Biochemist: A phenylalanine sits at the centre of this site on nicotinate degradation protein R from Alphaproteobacteria, and two helices of a 63-residue minibinder gather around it.

The target sequence is MKFHVMVGHLFRRTHQIASAVFFEEMNKQGLDITPFQFAALSAIQLNPGADQASVAAWTGCDRATLGGVVDRLVEKGYITRTVSEKDRRSRALHLTESGSAVLKEAQITVERIQTTLTSTLTPDETKTLTTLLQKVLEVQPR

The starting binder is MSLKDQARAALSKVRTVDEMYDIREELRKTPLTKAEIEEVQEEGVQLFVRKLRNGEPLDDDHV

Structural biologist: That is target Phe23, facing binder helices 2 and 3. Every structure and outcome here is a model's prediction, untested by experiment.

Biochemist: Binder Gln41, in helix 3, rests against that ring. Does Gln41Glu help or hurt?

Structural biologist: Neither, by prediction. Glutamate keeps the ring contact and hydrogen-bonds to target Asn27, but binder Arg24 loses its own bond there, so the changes may cancel. The start remains the running best.

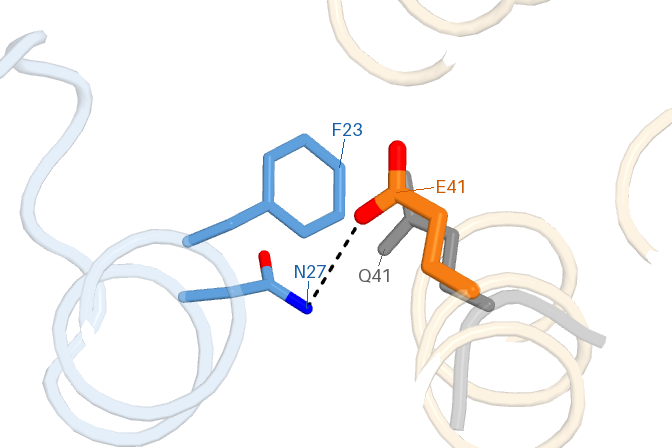
Gln41Glu beside target Phe23 and Asn27, with the old side chain gray, the new one orange and target residues blue. Each close-up shows one of several predicted models, with close polar atoms joined by dashes; the text goes by what most predictions agree on, which may be fewer bonds.

Biochemist: Binder Tyr21, in helix 2, touches target Phe23 and Thr34. What affinity change is expected for Tyr21Trp?

Structural biologist: A predicted decrease. The design cannot be placed reliably, so its contacts are unknown; the larger indole may simply not fit.

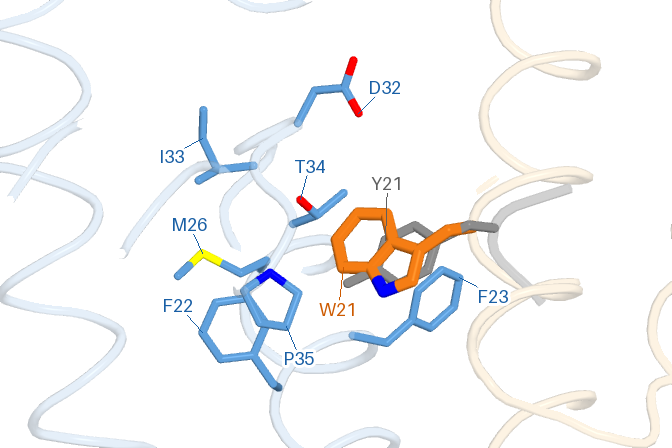
Tyr21Trp with target Phe23, Thr34 and Pro35.

Biochemist: Binder Val49, in helix 3, only grazes target Ile17 and Ala20. Might Val49Leu bind more poorly?

Structural biologist: No, it is predicted to bind better, and becomes the running best. Leucine settles against target Ile17, Ala20 and Val21, its extra reach probably filling this hydrophobic patch. Elsewhere, binder Tyr21 gains target Pro35, though binder Arg15 and Arg24 lose hydrogen bonds.

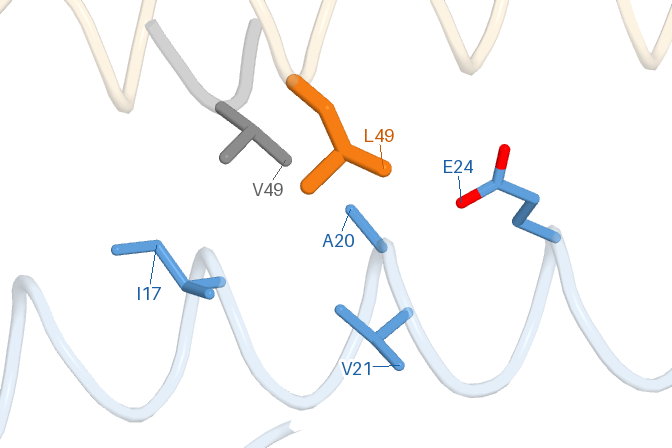
Val49Leu with target Ile17, Ala20 and Val21.

Biochemist: Binder Arg28, in helix 2, pairs with target Asp32 near target Arg72, while Leu49 covers that patch. How does Arg28Lys plus Leu49Arg compare with the running best?

Structural biologist: It probably matches it, and neither edit is kept. Lysine preserves the salt bridge. Binder Arg49 still touches target Ala20 but trades Ile17 and Val21 for a salt bridge to target Glu24. Opposing effects could be hidden here.

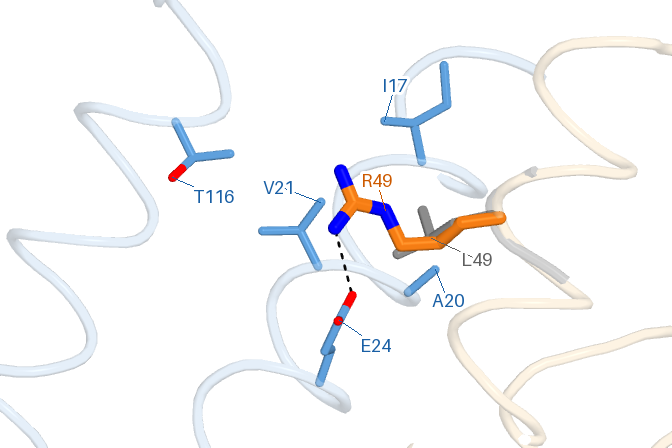
Leu49Arg with target Ile17, Ala20, Val21 and Glu24.

Biochemist: Categorise Leu49Arg alone, replacing the same leucine: affinity-enhancing, reducing or neutral?

Structural biologist: Affinity-reducing, in the model. The bridge to target Glu24 forms again, but apparently cannot repay the lost hydrophobic packing. That suggests lysine offsets the loss in the paired design.

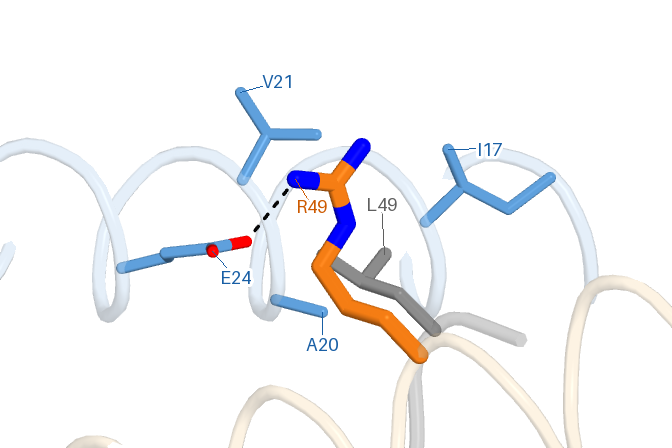
Leu49Arg beside target Ile17, Ala20, Val21 and Glu24.

Biochemist: Does Leu49Phe help or hurt, where leucine meets target Ile17, Ala20 and Val21?

Structural biologist: It hurts predicted binding badly. No dependable pose emerges, but being hydrophobic seems insufficient: a rigid ring may be too bulky where leucine fits. Leu49 stays.

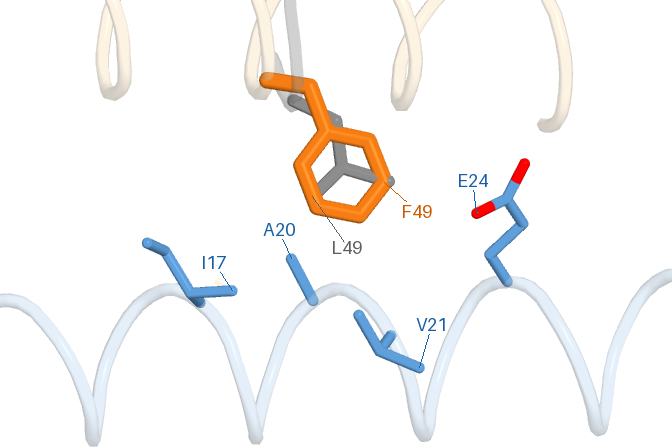
Leu49Phe with target Ile17, Ala20 and Val21.

Biochemist: Binder Leu58, in a loop, just brushes target Gln16. What affinity change is expected for Leu58Phe?

Structural biologist: None to speak of is predicted, so it is left behind. Its backbone hydrogen-bonds to target Arg12, and binder Lys34 bonds to target Gly30, while binder Leu49 loses target Val21. The ring itself seems to find nothing to grip.

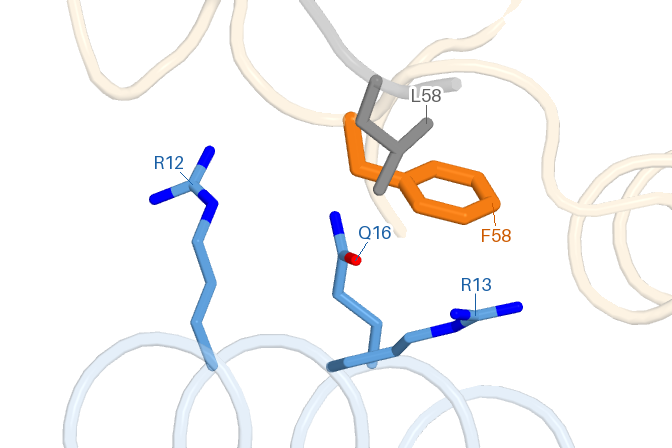
Leu58Phe with target Arg12, Arg13 and Gln16.

Biochemist: Binder Arg28 bridges to target Asp32, and binder Phe48, in helix 3, lies on target Ala20. Might Arg28Lys with Phe48Tyr bind more poorly?

Structural biologist: No, far better binding is expected, and both edits enter the running best. Each keeps its partner, and binder Lys28 avoids target Arg72 here, perhaps easing repulsion. Binder Arg24 gains packing against target Asp32, and binder Lys34 bonds to the backbone of target Gly30. The earlier pair hints that lysine contributes, but this gain cannot be divided between the edits.

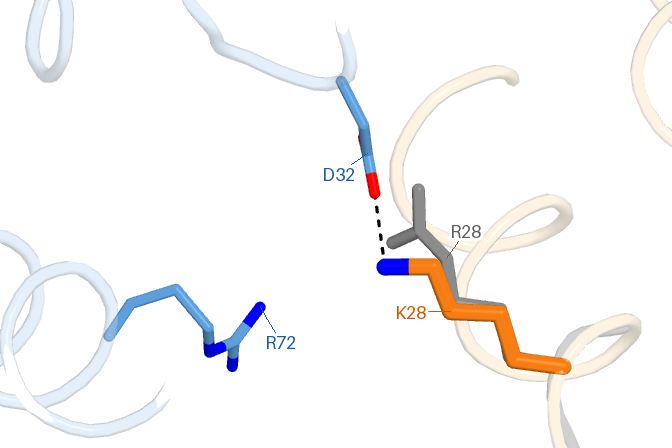
Arg28Lys with target Asp32 and Arg72.

Biochemist: Binder Arg24, in helix 2, lies against target Phe23 and Asp32, forming a salt bridge with the latter. Evaluate Arg24Gln against the running best.

Structural biologist: It probably underperforms by a wide margin. Glutamine keeps the ring contact and hydrogen-bonds to target Asn27, but the salt bridge disappears, along with several contacts elsewhere. A neutral amide seems a poor substitute for the positive charge.

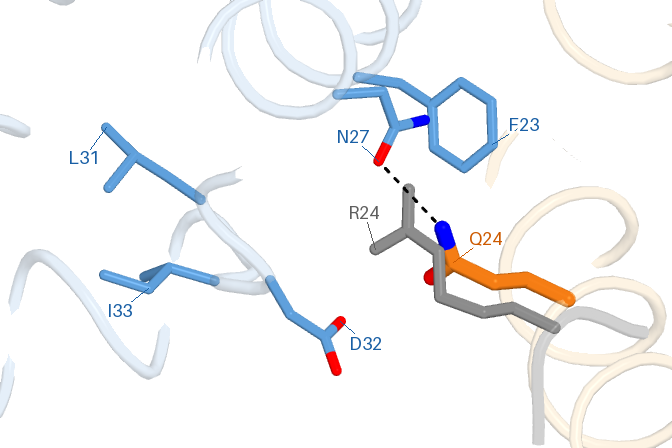
Arg24Gln with target Phe23, Asn27 and Asp32.

Biochemist: Binder Leu52, in helix 3, contacts target Gln16 and Ile17, and its backbone bonds to target Arg13. How would you categorise Leu52Asn?

Structural biologist: Strongly affinity-reducing, as computed. Asparagine still touches target Ile17 and adds hydrogen bonds to Gln16 and the Arg13 backbone. A polar group must shed water to make such bonds, so they probably return less than burying leucine does.

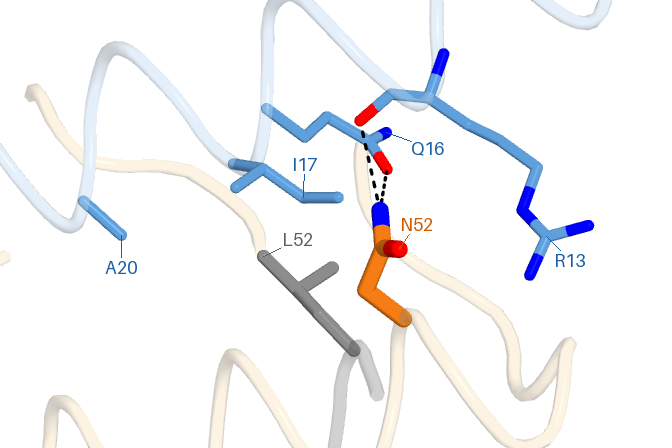
Leu52Asn with target Arg13, Gln16 and Ile17.

Biochemist: Binder Glu38, in helix 3, leans on target Asn27 and bonds to it through its own backbone. Does Glu38Gln help or hurt?

Structural biologist: It helps, by prediction, and is carried forward. Glutamine retains those contacts and adds a hydrogen bond to the backbone of target Asn27. Its amide can donate to a carbonyl, as a carboxylate cannot, which may explain the gain.

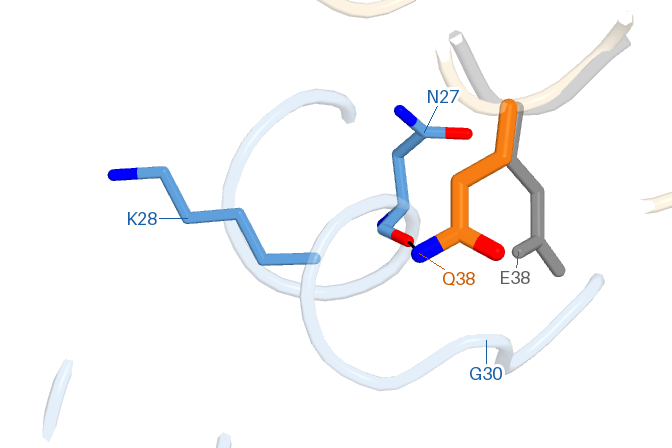
Glu38Gln with target Asn27, Lys28 and Gly30.

Biochemist: Binder Tyr21 now spans target Phe23, Thr34 and Pro35. What is the expected affinity change for Tyr21Leu?

Structural biologist: A large predicted decrease. Leucine reaches target Phe23 and Thr34 but misses Pro35, and binder Arg24 loses a hydrogen bond to target Asn27. Since tryptophan also fares poorly, tyrosine's particular length and flat shape seem to matter.

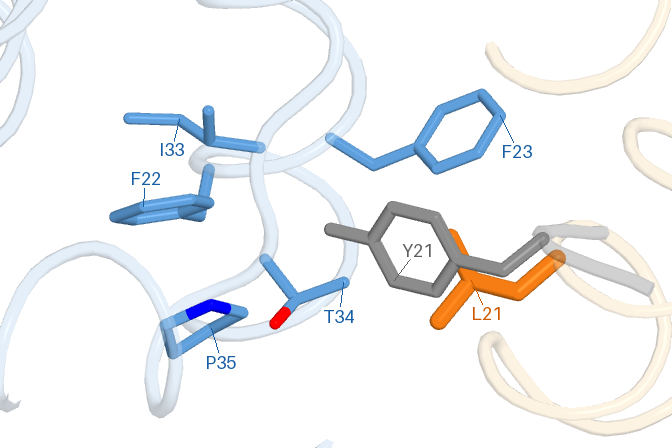
Tyr21Leu with target Phe23, Thr34 and Pro35.

Biochemist: A helical turn from that tyrosine, binder Glu25 pairs with target Arg72, close to the like-charged target Asp32. Might Tyr21Leu with Glu25Tyr bind more poorly?

Structural biologist: Yes, much poorer binding is expected. There is no trustworthy pose to interpret. A nearby tyrosine apparently fails to rescue Tyr21Leu, and the separate effect of Glu25Tyr is unknown.

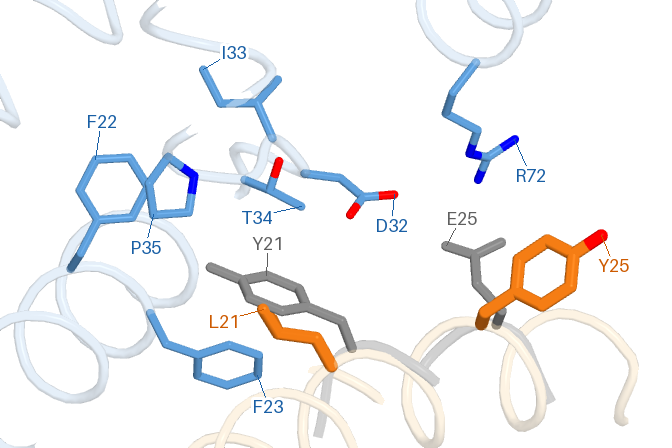
Tyr21Leu and Glu25Tyr laid onto the earlier design's pose, with target Phe23, Asp32, Pro35 and Arg72.

Biochemist: Glu25Asp shortens that partner of target Arg72 while keeping its charge. How does it compare with the running best?

Structural biologist: It probably falls far below it. Aspartate holds no lasting target contact, and binder Arg24 loses target Phe23 and Asn27. The shorter acid likely cannot reach Arg72, and may unsettle its neighbour too.

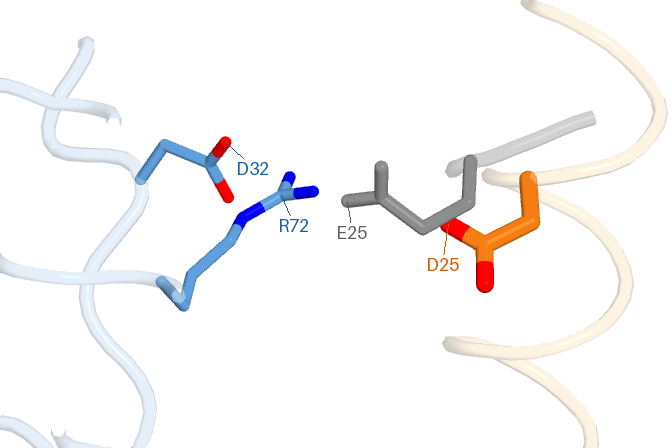
Glu25Asp with target Asp32 and Arg72.

Biochemist: Binder Arg24 engages target Phe23, Asn27 and Asp32, while binder Arg53, in helix 3, scarcely meets target Val21. Categorise Arg24Glu with Arg53Gln.

Structural biologist: Sharply affinity-reducing, in the prediction. The new glutamate loses arginine's interactions and puts negative charge beside target Asp32; the glutamine only skims target Arg13. Charge reversal is the likelier cause, given Arg24Gln, though this design does not separate the edits.

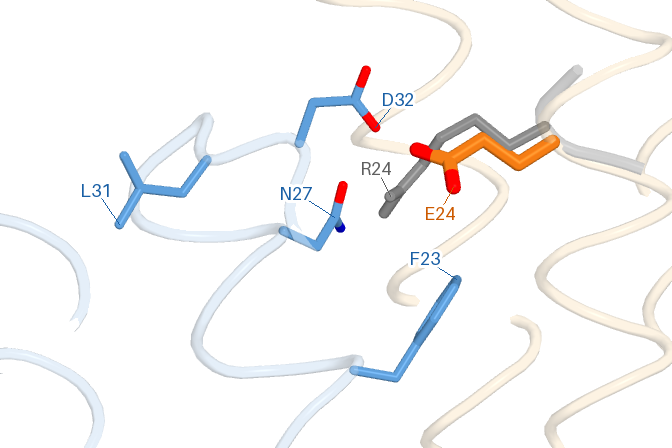
Arg24Glu with target Phe23, Asn27 and Asp32.

Biochemist: Does Arg24Pro help or hurt, replacing the same partner of target Phe23, Asn27 and Asp32?

Structural biologist: It is predicted to hurt greatly. The binding geometry is uncertain, but proline cannot form the salt bridge and, lacking a backbone amide hydrogen, may distort helix 2.

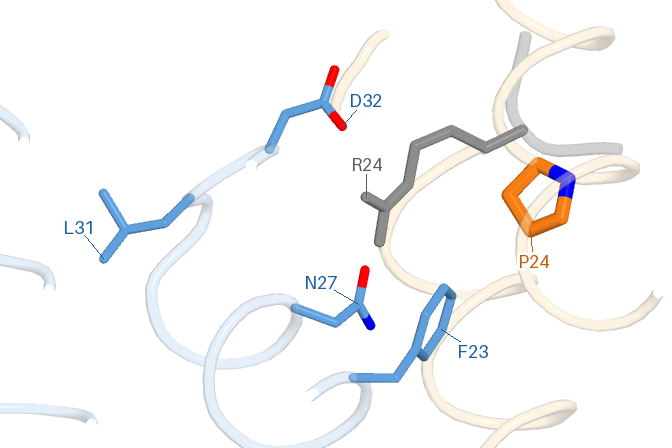
Arg24Pro laid onto the earlier design's pose, with target Phe23, Asn27 and Asp32.

Biochemist: In the running best, binder Lys28 pairs with target Asp32 and is again near target Arg72. What affinity change is expected for Lys28Asp?

Structural biologist: A computed decrease. Aspartate switches partners to target Arg72, and binder Arg24 loses its bond to target Asn27. Pairing with Asp32 appears more valuable here, perhaps because binder Glu25 already serves Arg72.

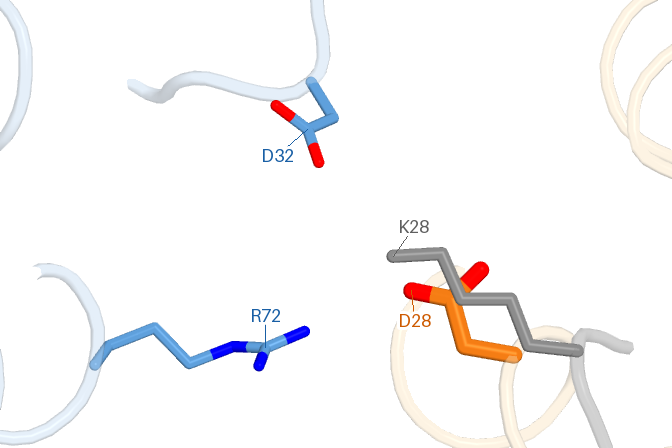
Lys28Asp with target Asp32 and Arg72.

Biochemist: Binder Gln41 still rests on target Phe23. Might Gln41Met bind more poorly?

Structural biologist: No, predicted binding is similar, and glutamine stays. Methionine touches the same ring, as glutamate does, so this position seems to accept varied chemistry of similar length.

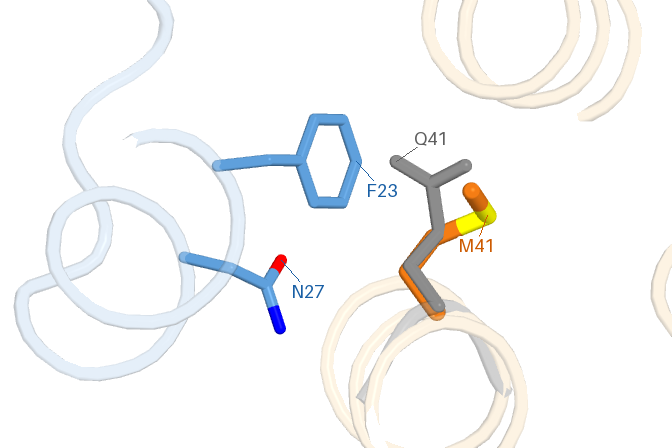
Gln41Met with target Phe23 and Asn27.

Biochemist: Which design comes out best overall?

Structural biologist: The one carrying Arg28Lys, Glu38Gln, Phe48Tyr and Val49Leu. It is predicted to bind far better than the start, with a confidently modelled interface.

Its sequence is MSLKDQARAALSKVRTVDEMYDIREELKKTPLTKAEIQEVQEEGVQLYLRKLRNGEPLDDDHV

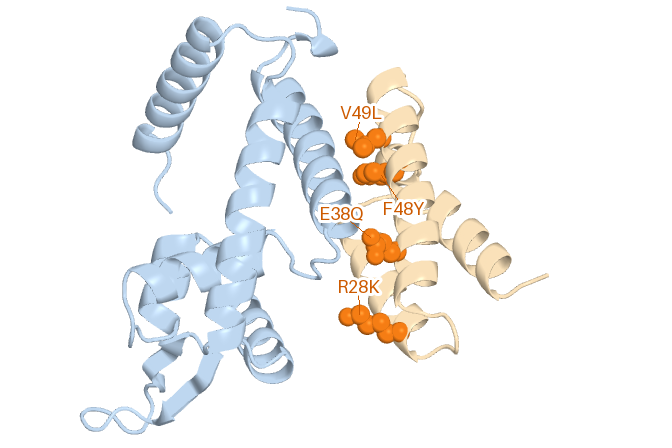
The final complex, with the target pale blue, the binder pale orange and side chains that differ from the start as orange spheres.

Biochemist: What does this target want from a binder?

Structural biologist: The predictions favor closely fitted packing along the target helix bearing Phe23. Binder Val17, Met20 and Val45 help surround that ring, though no edit probes them. Tyrosine is preferred at binder position 21, reaching target Thr34 and Pro35, and leucines at 49 and 52, around target Ile17. Tyr48 covers target Ala20, with its individual benefit unresolved, while binder positions 41 and 58 look tolerant.

Around target Asp32 and Arg72, they favor long, complementary side chains: binder Arg24 and Lys28 for the aspartate, and Glu25 for the arginine. Binder Gln38 adds an amide for the backbone of target Asn27.

They argue against removing positive charge at binder position 24, reversing it at 28, shortening the acid at 25, or putting tryptophan or leucine at 21. Position 49 does better without phenylalanine or arginine, and 52 without asparagine: on this patch, new polar bonds appear to be a poor trade for a well-fitting leucine.